The target was TDRD12, a putative ATP-dependent RNA helicase from Bombyx mori; the sequence used may represent a single domain. Its binding site consisted of β-strands and adjoining loops. All structures and effects on binding described here were predicted by computation, and none was measured.

Target sequence: LSKPKICWSQNKNTVKLKILIAGIEDYKLKIEDRAVAFSANHCDVEYGFKLELYGVVDVNKSRHSNKGQYVLVTMTKLMCRNWLALT

Starting antibody Fv: VH: QVQLVQSGAEVKKPGASVKVSCKAFGYTFTGHWMHWVRQAPGQGLEWVGWINPNEGFTEYAQKFQGRVTMTRDTSISTAYMELSRLRSDDTAVYYCARWDEKWDFGAFDVWGQGTMVTVSS VL: DIQMTQSPSSVSASVGDRVTIACRASQDIYSHLNWYQQRPGKAPQLLIYASSSLQSGVPSRFSGSGSGTDFTLTINSLQPEDFATYYCQQYDDSPYTFGGGTKLEIK

Modelled complex:
Amino acid sequence: LSKPKICWSQNKNTVKLKILIAGIEDYKLKIEDRAVAFSANHCDVEYGFKLELYGVVDVNKSRHSNKGQYVLVTMTKLMCRNWLALT
Amino acid sequence: QVQLVQSGAEVKKPGASVKVSCKAFGYTFTGHWMHWVRQAPGQGLEWVGWINPNEGFTEYAQKFQGRVTMTRDTSISTAYMELSRLRSDDTAVYYCARWDEKWDFGAFDVWGQGTMVTVSS
Amino acid sequence: DIQMTQSPSSVSASVGDRVTIACRASQDIYSHLNWYQQRPGKAPQLLIYASSSLQSGVPSRFSGSGSGTDFTLTINSLQPEDFATYYCQQYDDSPYTFGGGTKLEIK
């Protein structure tokens, strides 16, 4: 199971995660209170990961979209504070 | 100083193919994604697809899947779009456009001058 | 695919007028929206990115606003060079899509 490269950023209210896989047609992404899980099959390679997040997110105010060059995950923090790390 | 220069106008018959080139100047070619956008006469803008010039990955709009191929030659900083099995409704100006992105905000900040492709019997 | 609807499709106005152009997305695109200007016979040029940020070199009479699904381009005190066609474009989700355009003509 291959792990795609990721990068992330934040402000007090949000955490943004880029999953650096270009041109995927389908993927599965699940956001939980304190976890995010990703899986996809792309070009005959199976990708996936699960991250246990540093803080808690509001699942109902979190989302993801396929930007073409990457998948963007935007998570709304439950507490408006900077995290010391992603996980 | 940043500039995209496209190949000249083409006149083609239905069923033929056309290959449009787009040469980049004034920036690191592999540092930005290149998109292609077309515009039929008197009509709006229609996205065709993109190429990542560094890795060569592509995505095409579904209506062009199977007929369009985007490639590049990094040694001459040039992107190409080839459209096959041409039809009269492929008559359009074809633009290359650089996608400039700062984290999750981006835009087509530089456009080529456009290449008119006319498909007629 | 995200559909972008522009209105009006055309507008006639005089130099000095204030014009607003609307763009609506079929789903929430947050602030992932750009505006382009296309003069006749020319390639499009970027005016506004991220819904409201002016591209370098664009006159301050242009402004953009909105988030979510409803967006507006405003041109204050129209100049002769502003008579052109204007397009919105979303990049929240691939494929990227454009609005149908708004042609601004001299009255």

The prefixes H: and L: mark the antibody's heavy and light chains, and unprefixed residues belong to the target. Numbering is sequential along each chain.

In the starting design, the first running best, CDR-H3 lay across the strands bearing Cys7 to Ser9 and Lys16 to Lys18. CDR-H1 and CDR-H2 met the loops around Ala22 and Gln69, while the light chain followed Arg63 to Lys67.

The first variant, H:W50S, scored far below the starting design. In CDR-H2, H:Trp50 had rested against Ala22 and Gly23, and with serine the complex could not be placed reliably. So small a side chain probably left this loop without a surface to lean on.

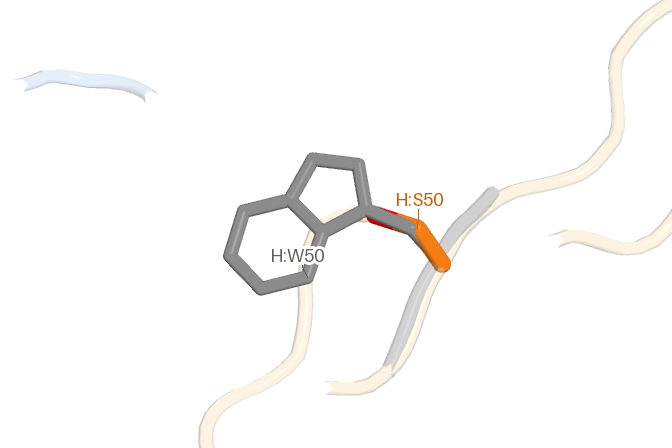
H:W50S, with the earlier binder overlaid on the new pose, the old side chain in gray and the new in orange; target residues, blue in the close-ups, are too distant to appear here. Only one of the repeated predictions is pictured each time, with dashes for its possible hydrogen bonds; the discussion ignores those that don't recur across predictions.

L:Y91I was a much poorer predicted binder than the running best. L:Tyr91, in CDR-L3, had hydrogen-bonded to Lys67 through its backbone, and the variant had no dependable binding geometry. Isoleucine offers the same backbone groups, so that contact alone did not explain the result.

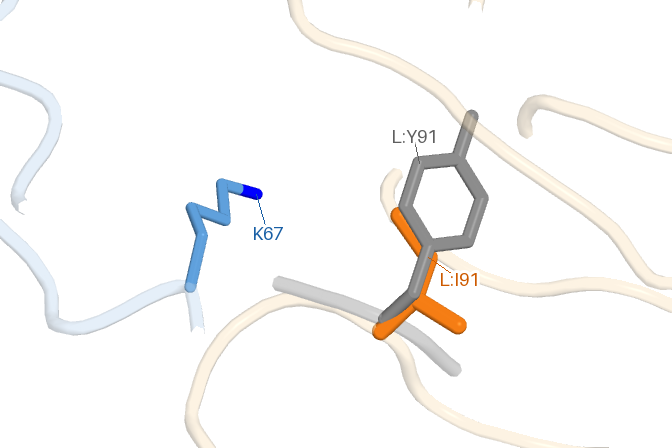
L:Y91I beside target Lys67.

L:H32Y was expected to enhance affinity greatly and became the running best. In CDR-L1, the histidine's hydrogen bond to Lys67 gave way to tyrosine packing against the same lysine. Nearby, L:Asp92 gained a salt bridge and a backbone hydrogen bond to Lys67. The larger ring may have supported the lysine's hydrocarbon stem while leaving its charged tip to CDR-L3.

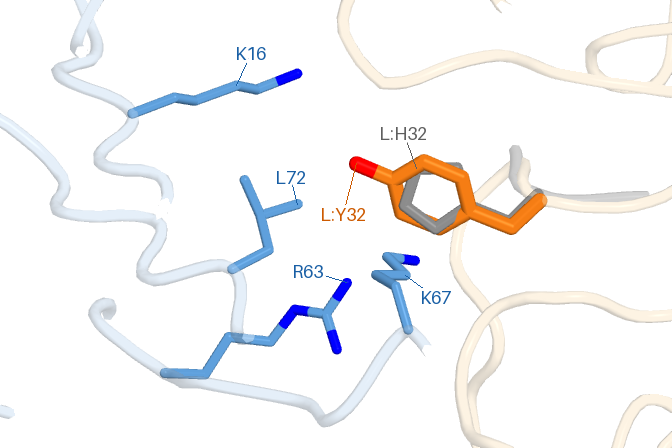
L:H32Y with target Lys16, Arg63, Lys67 and Leu72.

L:Y30D scored far below the running best. L:Tyr30 of CDR-L1 had lain against Arg63. Although aspartate could in principle pair with arginine, no reliable pose emerged. One possibility is that another negative charge was poorly tolerated near L:Asp28 and L:Asp92.

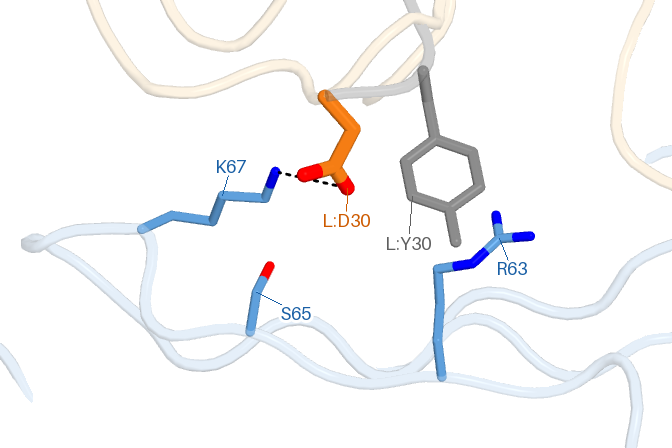
L:Y30D with target Arg63, Ser65 and Lys67.

L:D93W was a better predicted binder and was carried forward. This CDR-L3 position exchanged a hydrogen bond to the Asn66 backbone for packing against Ser65 and Asn66. Covering the strand with a broad ring plausibly contributed more than a polar bond that had to compete with water.

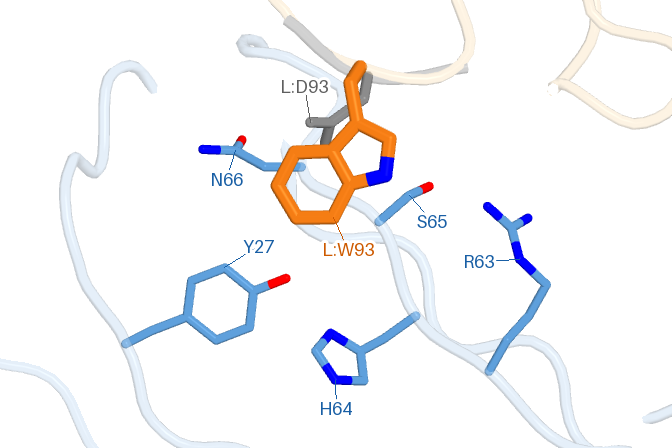
L:D93W with target Tyr27 and Arg63 to Asn66.

H:W33D + H:E101Y + L:S94L was expected to reduce affinity sharply. Previously, H:Trp33 of CDR-H1 had contacted Ala22 and Gln69, H:Glu101 of CDR-H3 had packed against and hydrogen-bonded to Tyr70, and L:Ser94 of CDR-L3 had paired backbone to backbone with Asn66. The new pose was too uncertain to assign contacts. Replacing an aromatic surface with a charge may have been costly, but no edit was tested alone.

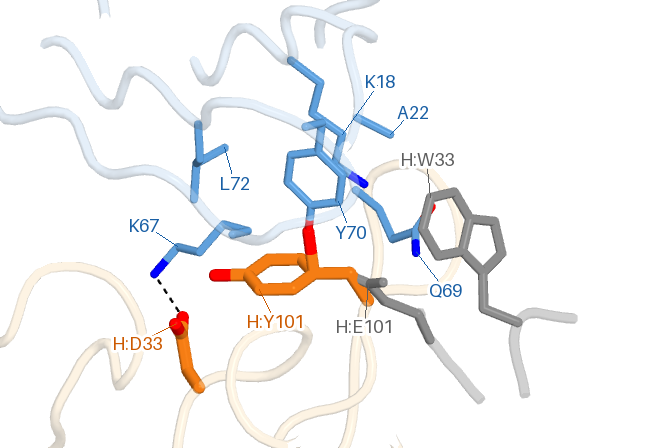
H:W33D and H:E101Y with target residues including Lys18, Ala22, Gln69 and Tyr70.

L:D92E + L:S94R scored about level with the running best and was not kept. L:Glu92 retained the Lys67 salt bridge and the backbone hydrogen bonds but lost the bridge to Arg63. L:Arg94 kept the backbone pairing with Asn66, packed against Asn66 and Gly68, bonded to the Ile24 backbone and formed a salt bridge with Glu25. Elsewhere, H:Phe57 gained packing, H:Trp50 and H:Asp104 lost some, and H:Glu59 came close to the like-charged Glu25. The gains and losses apparently cancelled.

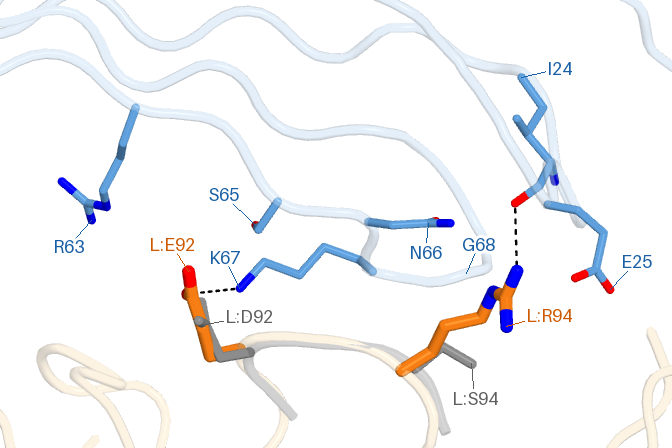
L:D92E + L:S94R with target Ile24, Glu25, Arg63 and Ser65 to Gly68.

H:W50Y + H:D104Y + L:W93S was a far poorer predicted binder. The edits replaced the tryptophan against Ala22, Gly23 and Gly68, the CDR-H3 aspartate that had formed a salt bridge with Lys16, and the tryptophan over Ser65 and Asn66. No trustworthy pose remained, and the loss could not be apportioned among the three.

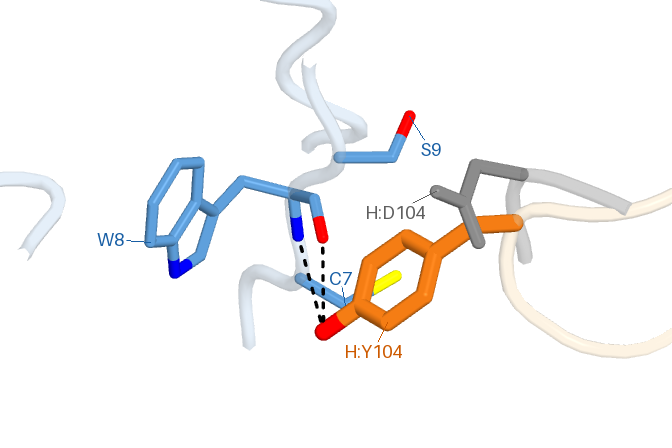
H:D104Y with target Cys7, Trp8 and Ser9, the earlier binder overlaid on the new pose.

H:E59K + L:Y30S + L:S94F scored above the running best and replaced it. In CDR-H2, H:Glu59 had only packed against Gly23, whereas lysine bonded to that residue's backbone and formed a salt bridge with Glu25. L:Phe94 preserved the backbone pairing with Asn66 and added packing against Gly68. L:Ser30 gave up the tyrosine's hydrogen bond and nearly all contact with Arg63. H:Phe57 also settled against Ala22 and Gly23 as H:Trp50 shifted toward Gln69. Better charge matching and cover over the glycine may have outweighed the losses, although neither was isolated.

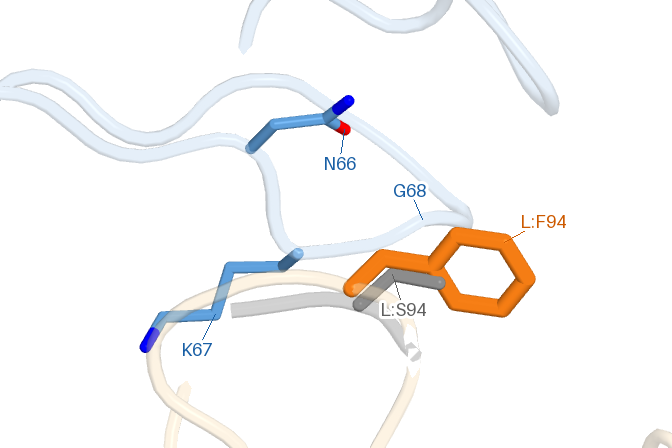
L:S94F with target Asn66, Lys67 and Gly68.

L:D92W was expected to reduce affinity substantially. The aspartate had formed salt bridges with both Arg63 and Lys67 and a side-chain hydrogen bond with Ser65. Tryptophan lay along Arg63, His64 and Ser65 and kept the backbone bond to Ser65. The added surface apparently could not replace a negative charge between two basic residues.

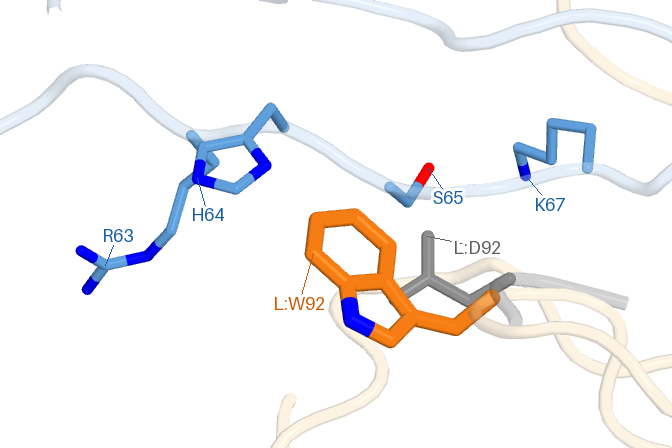
L:D92W with target Arg63, His64, Ser65 and Lys67.

H:W103M + L:S30Y + L:F94S scored far below the running best. H:Trp103 of CDR-H3 had spanned Cys7, Trp8, Ser9, Lys16 and Lys18, while methionine retained only a backbone hydrogen bond to Lys18. The light-chain reversions restored the Arg63 contacts at L:30 and removed the Gly68 packing at L:94. Losing the broad indole probably mattered, but its effect was not separated from theirs.

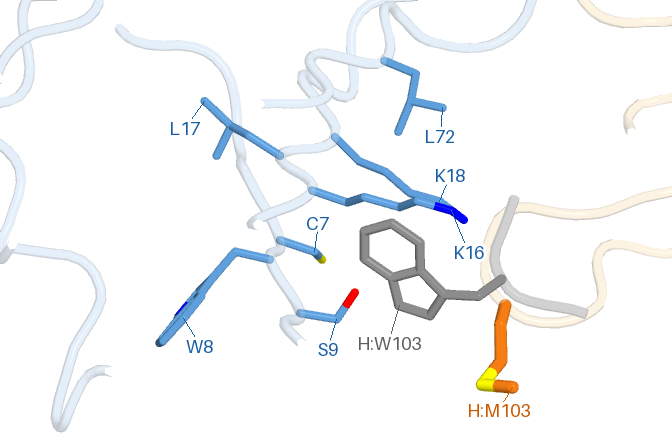
H:W103M with target Cys7 to Ser9, Lys16 to Lys18 and Leu72.

L:D92Y was a much poorer predicted binder. It removed the carboxylate that had paired with Arg63 and Lys67, and the antibody no longer adopted a well-defined position. Together with the tryptophan result, this suggested that aromatic bulk was no substitute for an acid here.

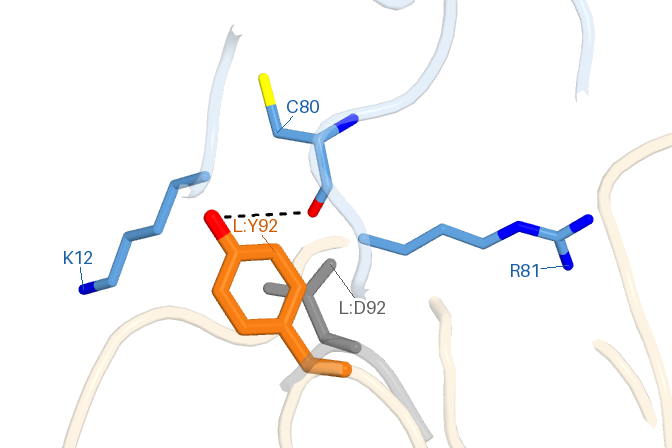
L:D92Y with target Lys12, Cys80 and Arg81, the earlier binder overlaid on the new pose.

H:K59N + H:F105E + L:W93H left predicted affinity about unchanged, and the running best stood. H:Asn59 lost the Glu25 salt bridge and scarcely reached Gly23, while L:His93 kept packing against Ser65 but not Asn66. In CDR-H3, H:Phe105 had only grazed Lys16, and glutamate made no consistent target contact. The contacts did not explain why these losses cost so little.

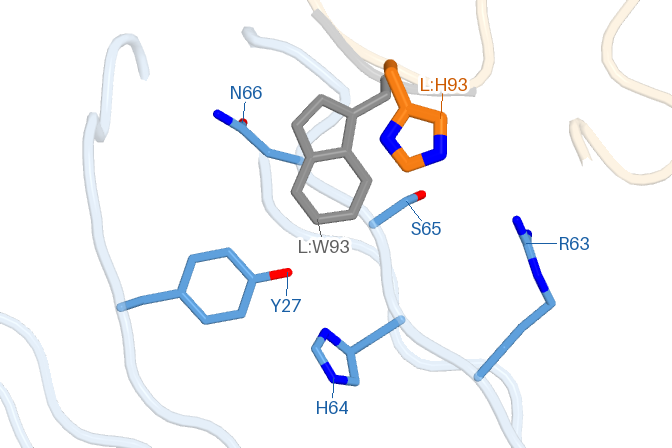
L:W93H with target Tyr27 and Arg63 to Asn66.

H:E101K + L:S30Y + L:F94S was expected to reduce affinity greatly. It replaced the glutamate that had engaged Tyr70, returned tyrosine to the position near Arg63 and removed the ring over Gly68. The resulting pose was unreliable. A positive charge near Lys18 may have been unfavorable, but the same two reversions had accompanied H:W103M and could have contributed to both declines.

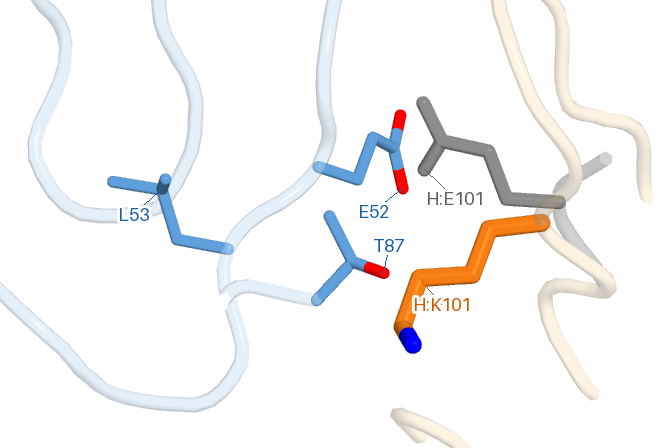
H:E101K with target Glu52, Leu53 and Thr87, the earlier binder overlaid on the new pose.

The best design overall carried H:E59K + L:Y30S + L:H32Y + L:D93W + L:S94F. It was a far better predicted binder than the starting design, and its interface was modelled with confidence.

Final sequence: VH: QVQLVQSGAEVKKPGASVKVSCKAFGYTFTGHWMHWVRQAPGQGLEWVGWINPNEGFTKYAQKFQGRVTMTRDTSISTAYMELSRLRSDDTAVYYCARWDEKWDFGAFDVWGQGTMVTVSS VL: DIQMTQSPSSVSASVGDRVTIACRASQDISSYLNWYQQRPGKAPQLLIYASSSLQSGVPSRFSGSGSGTDFTLTINSLQPEDFATYYCQQYDWFPYTFGGGTKLEIK

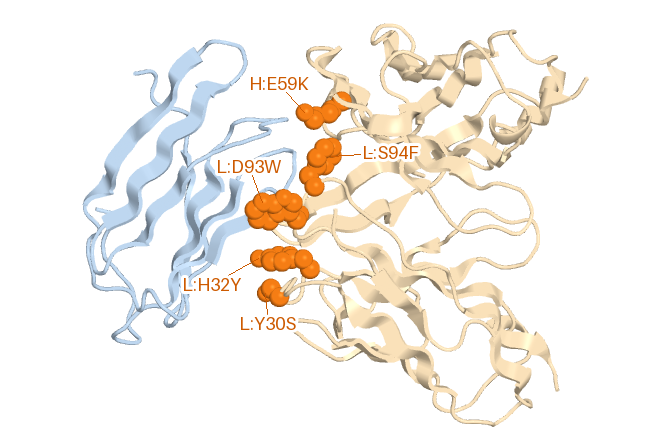
The final complex, with the target in pale blue, the binder in pale orange and side chains that differ from the start as orange spheres.

Taken together, the predictions favored a light chain that met Arg63 to Gly68 with tyrosine at L:32 against Lys67, an acid at L:92 and an aromatic ring at L:93, while retaining L:Tyr91. On the heavy chain they favored keeping H:Trp50 against the target's loops. Support was less direct, coming only from combined edits, for H:Trp103 across the strands, H:Trp33 at Ala22 and Gln69, H:Asp104 at Lys16, H:Glu101 at Tyr70 and L:Phe94 over Gly68. Lysine at H:59 complemented Glu25 but did not appear essential, and L:30 accommodated tyrosine or serine. The predictions argued against aromatic residues at L:92, aspartate at L:30, isoleucine at L:91, and combinations that shrank the heavy chain's contacting tryptophans or removed the acids at H:101 and H:104.